# Reshaping a nanobody against a spore coat protein U domain

The surface covered by the binder was a patch of β-strands and adjoining loops, where many acidic side chains lay among leucines, alanines and a proline. It belonged to the target, a spore coat protein U domain-containing protein from Cyanophyceae. The binder was a nanobody (VHH). Structures and outcomes alike were computed, with nothing measured at the bench.

Target sequence: MLLRRFAITSAVLLGAAVVSSPAFADTVNLSGSVADTSTVTSTATPGASALSLGGEGTAAADTVAQVADLALESNSSDGVTLTAAADGLLTNGTDSLAYQVLIVADGAAAPVATDFSADNDSKNVTDFTSGAAARDLYIEYDAPDLLDPGTYTSSITVTVTDN

Starting nanobody: QVQLVETGGGLVQPGGSLRLSCTASGFDLGKFSMNWVRQAPGKGLEWLSLISSSGSTISYADSVKGRFTISRDNAKNTLYLQMNSLQPDDTAVYFCARLNIIRGRPYFSKKSHWGQGTQVTVSS

Computed backbone of the complex, before any changes:
């Protein structure tokens, strides 16, 4: 019953060294957090409120207009998906004028009508170095030669999602 | 090759119902707003209904509001028109189409697509 008890305590005979118990170190736990900061800011262009709709006997097929500048910020290491989602319709009562949407890199040439293929667009953005994440938002539509008077409106929802 | 095919037409008695389908091939309906239009015998095209690509915007001509319901299933690349309370004046060839609505009427552009149509006849 006593055979196991004191291999440690017998070291006391070597002077006061046994008196020193193992020091307990208190643990300082460190933590911090970085908020997920993937954001998009859209700034409408003057053209967004002054779309050319023809009228008065002047039709213009394949009209392309920049409607917003898009500023992106992200701390996502896998980048983001930038989505422009639209109804694809400029409406005035029951009248509707279909349009298509395209996102391009800021400073790129304006797209041509054949670059457009849908009423929404989605782009993968992975480079957030100085200015590389900036994007421009364009629409494309055929402006008919006669429209009912009034205001034709639409909205485009721009979102970012971490990859 | 872009193709839109309407089905579900036929003969129906007044007050009856039909459901039309429009299935696309070579054309992704999910990318575009879509319309139903019809042409009655000896008449021009009449716009009936519009649905946006997401389905969030829907509109109807006054002549069919409350009786017709447009819907879509983008996973099946298919557009639908549920027609209730059918009357003889609803007799027409019905088309699904991508087009603009200008001054209350169908307006075709070089981006427009339409099917061959399906006949609906409402007769007692």
């Amino acid at each position: 019953m006593l055979l196991r008890r004191f291999a440690i305590t017998s070291a006391v005979l070597l002077g006061a060294a046994v008196v020193s118990s193992p020091a307990f170190a208190d643990t300082v736990n460190l933590s911090g957090s970085v908020a997920d900061t993937s954001t998009v800011t859209s700034t409408a262009t003057p053209g967004a409120s002054a779309l050319s709709l023809g009228g008065e006997g002047t039709a213009a097929a394949d009209t392309v207009a920049q409607v917003a500048d898009l500023a992106l910020e992200s701390n996502s290491s896998d980048g983001v998906t930038l989505t422009a989602a639209a109804d694809g319709l400029l409406t005035n009562g029951t009248d509707s004028l279909a349009y298509q949407v395209l996102i391009v890199a800021d400073g790129a040439a304006a797209p041509v009508a054949t670059d457009f293929s849908a009423d929404n667009d989605s782009k993968n953005v992975t480079d957030f170095t100085s200015g590389a994440a900036a994007r421009d938002l364009y629409i494309e539509y055929d402006a008919p030669d006669l429209l009912d008077p009034g205001t034709y409106t639409s909205s485009i929802t721009v979102t970012v999602t971490d990859n | 090759q872009v193709q839109l095919v309407e089905t579900g037409g036929g003969l129906v008695q007044p007050g009856g119902s039909l459901r039309l389908s429009c299935t696309a091939s070579g054309f992704d309906l999910g990318k575009f707003s879509m319309n139903w239009v019809r042409q009655a015998p000896g008449k021009g095209l009449e716009w009936l209904s519009l649905i946006s690509s997401s389905g969030s915007t829907i509109s109807y001509a006054d002549s069919v509001k409350g009786r017709f319901t447009i819907s879509r299933d983008n996973a099946k690349n298919t557009l639908y028109l549920q027609m209730n309370s059918l009357q003889p004046d609803d007799t027409a060839v019905y088309f699904c189409a991508r087009l603009n609505i200008i001054r209350g009427r169908p307006y075709f552009s070089k981006k427009s697509h339409w099917g061959q149509g399906t006949q609906v006849t409402v007769s007692s």

Numbering ran sequentially along each chain rather than following an antibody scheme. Each candidate carried one or more replacements in the template, meaning the best nanobody so far, which at first was the starting design.

## 1. N100W

Binder N100, in CDR3, rested against target L97 and hydrogen-bonded to the backbone of target A98. The predicted effect of tryptophan was negative, and the template stayed. No reliable binding pose emerged. The large indole probably could not reproduce the close fit of a small amide against the strand.

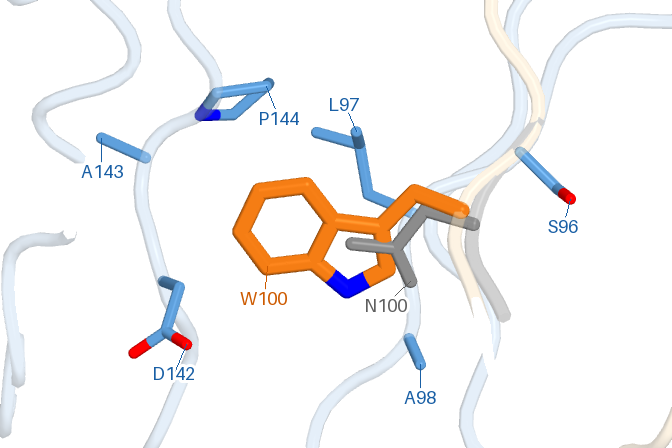
N100W near target L97, A98 and D142, with the old side chain gray, the new one orange and target residues blue. The close-ups each come from a single predicted structure, whose polar contacts are dashed; the text goes by what most predictions agree on, which may be fewer bonds.

## 2. I102R

In CDR3, binder I102 lay against target P144 and L147. With arginine there, predicted affinity fell sharply, and the candidate was dropped. The complex could not be modelled with confidence, but a long, charged side chain was plausibly a poor partner for these nonpolar residues.

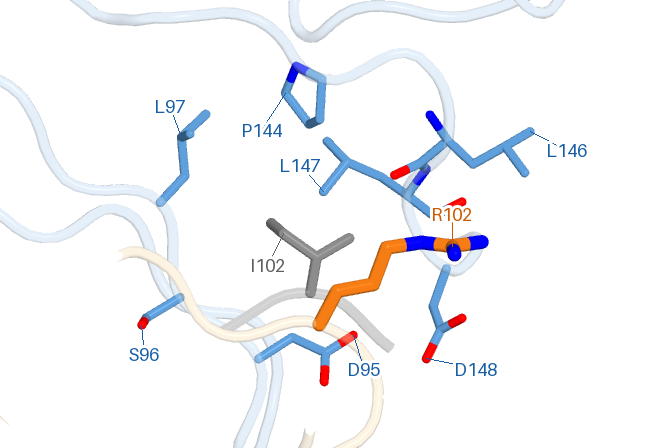
I102R beside target L97, P144 and L147.

## 3. L50G+S53D+R103K

In the binder's CDR2, L50 touched target L89 and S53 hydrogen-bonded to target D119. In CDR3, R103 contacted target L146, formed a salt bridge with target D148 and bonded through its backbone to target D95.

Predicted binding was greatly reduced, so none was kept. No dependable pose was available to separate the causes. Glycine may have removed useful packing, and aspartate may have been repelled by the acidic surface.

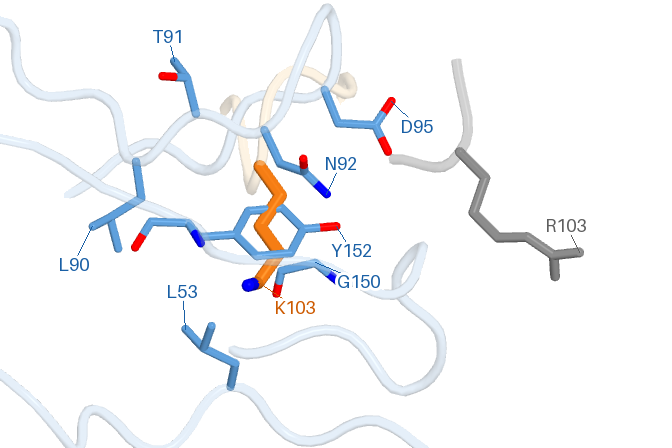
R103K laid onto the earlier design's pose, with target N92, D95 and Y152.

## 4. K31N+F32L

In CDR1, binder K31 touched target A118 and shared a backbone hydrogen bond with target D119, while binder F32 leaned on target S117. The pair was expected to enhance affinity, and this candidate became the template.

N31 kept the lysine's contacts, and L32 only grazed target Q100, S117 and D119. Elsewhere, binder S33 and N100 gained hydrogen bonds to target D119 and D142, respectively, and binder R98 met target Q100. Some packing against target T94, D95 and L146 disappeared. The loops may have settled differently, though this candidate alone could not show which replacement mattered.

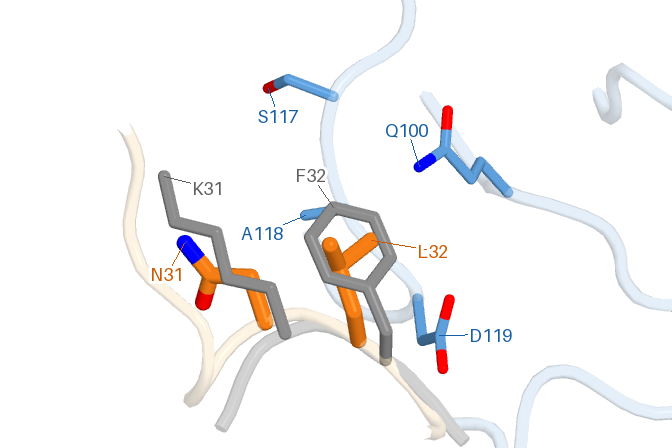
K31N+F32L with target Q100, S117, A118 and D119.

## 5. N31K

This replacement restored lysine where binder N31 touched target A118 and paired with the backbone of target D119. Predicted binding was essentially unchanged, and N31 stayed. Lysine made the same contacts, although binder S33 lost its bond to target D119. Since the candidate differed from the start only by F32L, the earlier gain appeared to come from the leucine.

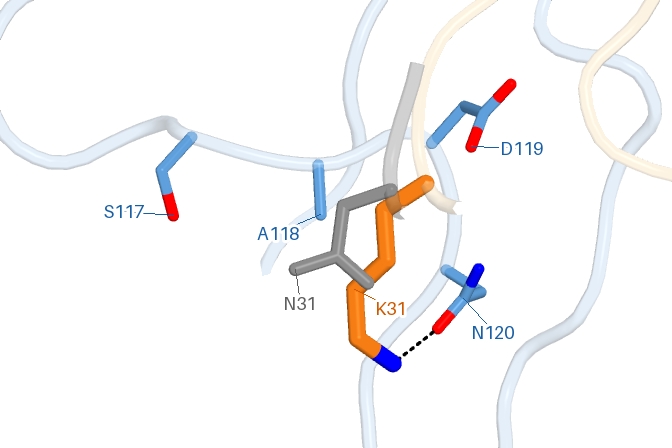
N31K beside target S117, A118, D119 and N120.

## 6. R103G

Binder R103 lay against target D148 in a salt bridge, with its backbone bonded to target D95. Predicted affinity rose with glycine, which was carried forward.

The G103 backbone hydrogen-bonded to both aspartates, and binder Y107 came against target P144. Glycine's flexibility probably let the loop turn its backbone toward the acids, an arrangement apparently worth more than the salt bridge.

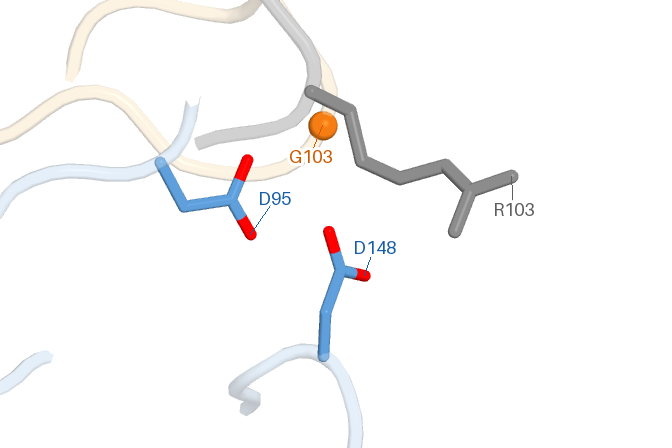
R103G with target D95 and D148.

## 7. N100R

By now binder N100 touched target L97 and hydrogen-bonded to the backbones of target A98 and D142. Arginine had a strongly negative predicted effect and was discarded. The candidate had no trustworthy pose. Although positive charge might seem suited to an acidic target, arginine was probably too long for this site.

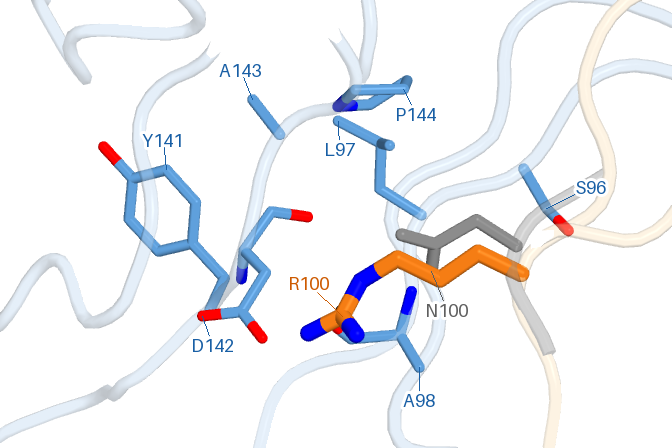
N100R among target L97, A98, Y141 and D142.

## 8. I101V

Binder I101, in CDR3, held target S96 through a hydrogen bond between their backbones. Valine left predicted affinity about level, so the template retained isoleucine. The bond persisted, suggesting that a shorter β-branched residue supported the same main-chain pairing.

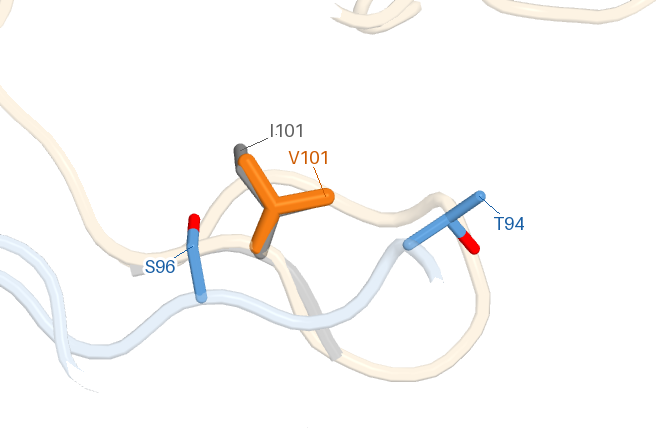
I101V next to target T94 and S96.

## 9. S109Y

Farther along CDR3, binder S109 only brushed target D142. The predicted effect of tyrosine was roughly neutral, and it was not adopted.

Y109 lay on target A98 and hydrogen-bonded to target Q100 and E140. Binder R98 meanwhile left target Q100 and bonded to the backbone of target Y99. The added contacts may have merely offset the costs of rearrangement and of stripping water from polar groups.

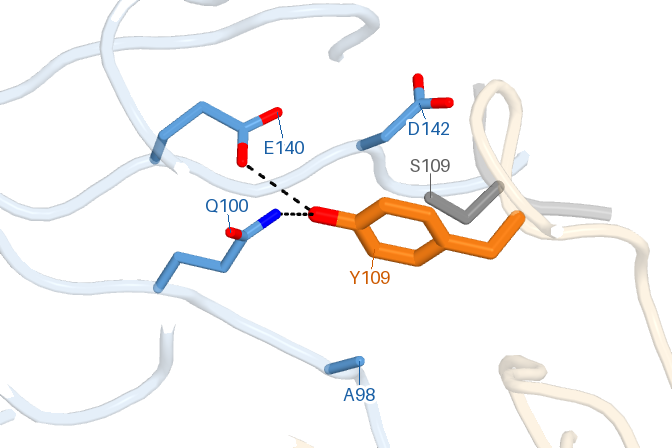
S109Y with target A98, Q100, E140 and D142.

## 10. S33G

Binder S33, in CDR1, sat against target L89. Removing its side chain was expected to reduce affinity greatly, and serine stayed.

G33 made a backbone hydrogen bond to target D119 but no longer touched the leucine. Binder Y107 also left target P144, while binder R98 traded target Q100 for Y99 and D119. Lost packing and a looser loop were both plausible causes.

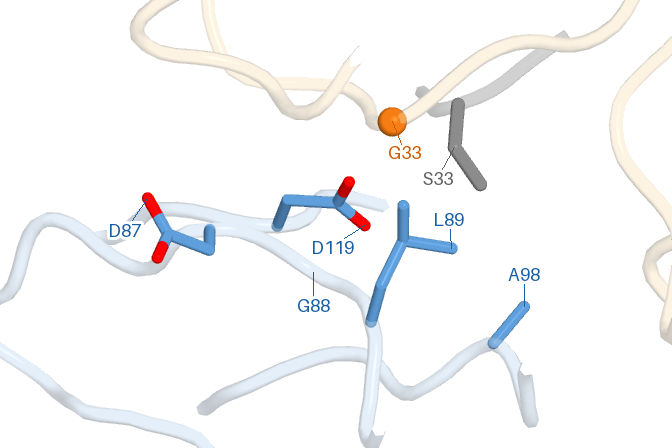
S33G near target D87, L89 and D119.

## 11. Y107W

The ring of binder Y107, in CDR3, rested on target P144. Predicted affinity fell with tryptophan, leaving the template as it was.

W107 reached target D142, A143 and P144, and binder I102 also met that proline, while binder R98 lost target Q100. These mostly broader contacts did not explain the decline.

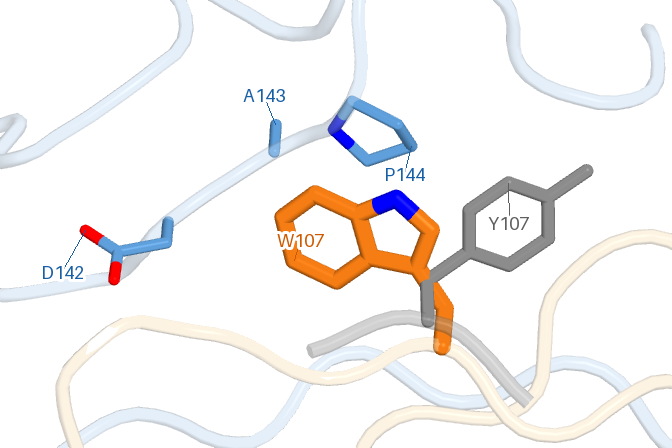
Y107W beside target D142, A143 and P144.

## 12. L50Y

Binder L50 made a nonpolar contact with target L89. Tyrosine reduced predicted binding by a large margin and was rejected.

Y50 still touched that leucine and added a hydrogen bond to the backbone of target D87. However, binder S33 lost target L89, and binder S52 and S56 lost their hydrogen bonds to target D87. The larger ring seemed to displace its neighbours.

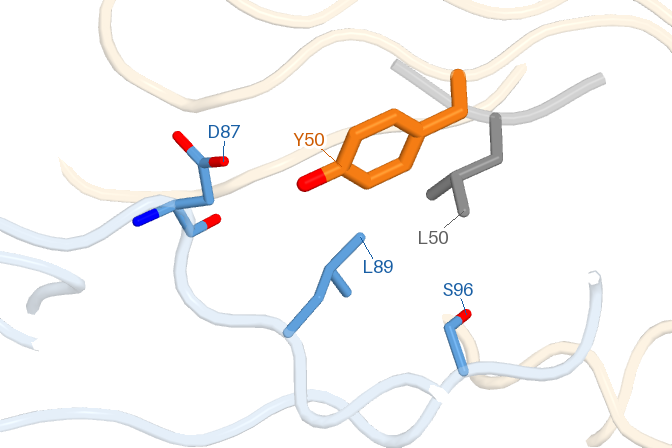
L50Y with target D87, L89 and S96.

## 13. S53R+N100S+I102L

In this template, binder S53 bonded to the backbone of target A86. Binder N100 engaged target L97, A98 and D142, and binder I102 touched target D95 and L147. The combined predicted effect was negative, and the template stood.

R53 kept its bond and reached target D119 and N120. S100 lost the bond to target D142, and L102 exchanged target D95 for P144. The backbones of binder G103 and K110 also released target D148 and D142, respectively. Weaker CDR3 anchoring may have outweighed the arginine's new contacts, but no single replacement could be blamed.

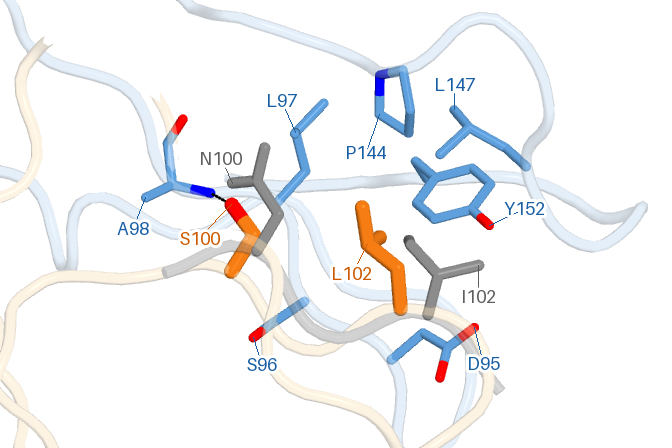
N100S+I102L among target D95, L97, A98, P144 and L147.

## 14. N31Q+I101V+I102Y

Binder N31 contacted target A118 and D119, binder I101 paired with target S96, and binder I102 lay against target D95 and L147. Predicted affinity fell steeply, and the set was abandoned.

Q31 and V101 preserved their contacts, while Y102 touched target P144 and L147. Binder L50, R98 and G103 lost their links to target L89, Q100 and D148, respectively. With valine already tolerated alone, the bulky tyrosine was a plausible cause, though it was not isolated.

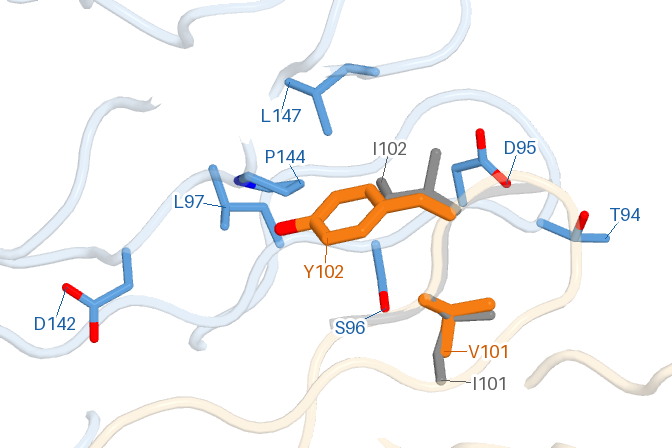
I101V+I102Y near target D95, S96, P144 and L147.

## 15. S33L+S56Q

Binder S33 touched target L89, and binder S56, in CDR2, hydrogen-bonded to target D87. Enlarging both had a strongly negative predicted effect, so the serines remained.

L33 still met target L89 and bonded through its backbone to target D119. Q56 found no lasting partner, and binder S52 lost its hold on target D87. Either larger side chain could have disturbed the small polar residues around that aspartate.

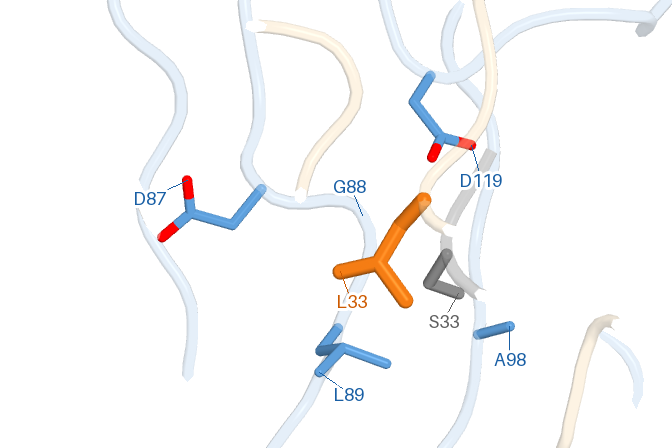
S33L with target D87, G88, L89 and D119.

## 16. N31Q

Binder N31, against target A118 and backbone-bonded to target D119, was lengthened on its own. Predicted binding was about the same, and asparagine was retained. Glutamine kept both contacts, as lysine had, suggesting that the main chain mattered most here. This also strengthened the suspicion of I102Y in candidate 14.

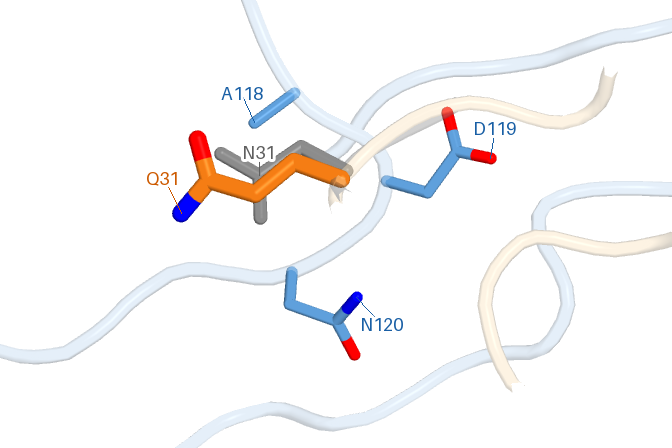
N31Q beside target A118, D119 and N120.

## 17. N100D

Binder N100 lay on target L97 and bonded to the backbones of target A98 and D142. Aspartate was expected to reduce affinity severely and was not kept.

D100 lost the bond to target D142 while keeping the other contacts, and binder R98 shifted from target Q100 to D119. Aspartate matches asparagine in size, but its side chain cannot donate a hydrogen bond. That loss, with a negative charge near target acids, probably accounted for the result.

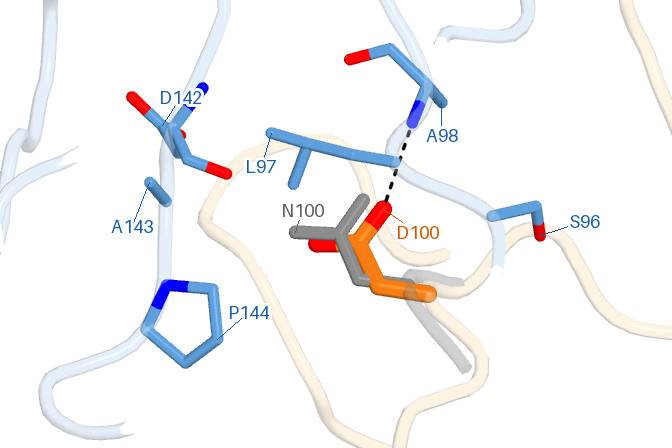
N100D among target L97, A98 and D142.

## 18. S53H+I101V+F108P

Binder S53 and I101 bonded to the backbones of target A86 and S96, respectively, while binder F108, in CDR3, had no persistent target contact. Predicted binding was improved, and this candidate became the template.

H53 kept its bond, lay against target D87, D119 and N120, and hydrogen-bonded to the last of these. V101 retained its pairing, and P108 had no stable partner. Binder R98 gained a salt bridge to target D119 and binder I102 reached target L97, while binder S52 lost its bond to target D87.

Histidine may have filled space between target loops, and proline may have stiffened CDR3, but neither was tested alone. The salt bridge had also appeared in poorer candidates, so it was insufficient as an explanation.

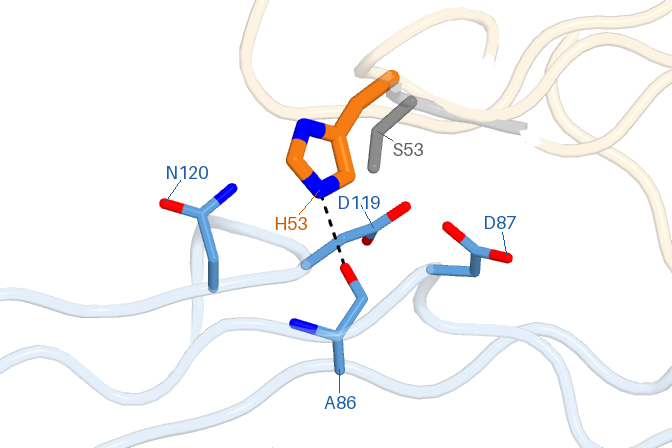
S53H with target A86, D87, D119 and N120.

## The resulting design and the target's preferences

Candidate 18 was the best overall, carrying K31N+F32L+S53H+I101V+R103G+F108P. Its predicted binding was greatly improved over the start, and its interface was modelled with moderate confidence.

Final nanobody: QVQLVETGGGLVQPGGSLRLSCTASGFDLGNLSMNWVRQAPGKGLEWLSLISHSGSTISYADSVKGRFTISRDNAKNTLYLQMNSLQPDDTAVYFCARLNVIGGRPYPSKKSHWGQGTQVTVSS

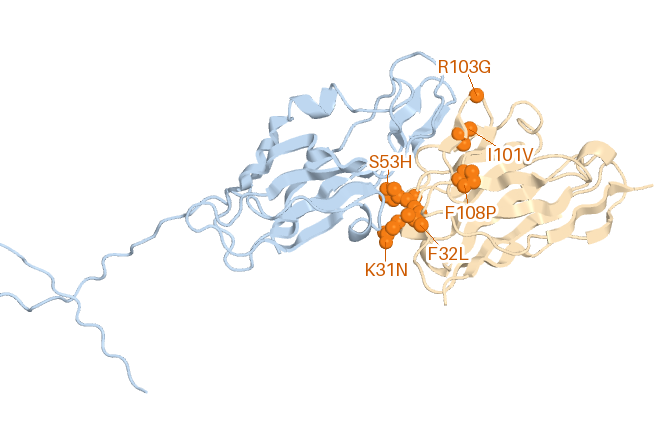
The whole final complex, with the target pale blue, the binder pale orange and side chains that differ from the start as orange spheres.

The predictions favored a CDR3 fitted closely along the target's D95–A98 strand. In the binder, that meant asparagine at 100 for bonds to the target backbone, isoleucine or valine at 101, isoleucine at 102 against target L147, glycine at 103, and tyrosine rather than tryptophan at 107. Binder R98, K110 and K111 paired with target D119, D62 and E140, respectively, though they were never varied.

Around target D87 and L89, the predictions favored keeping binder S33 and L50, along with the small hydroxyl residues at 52, 56 and 57. Leucine was preferred to phenylalanine at binder position 32, H53 and P108 were supported only in combination, and positions 31 and 109 tolerated the replacements tried. The predictions argued against bulk or charge at binder positions 100 and 102, glycine at 33 and tyrosine at 50. Added contacts counted for little when they disturbed the existing fit.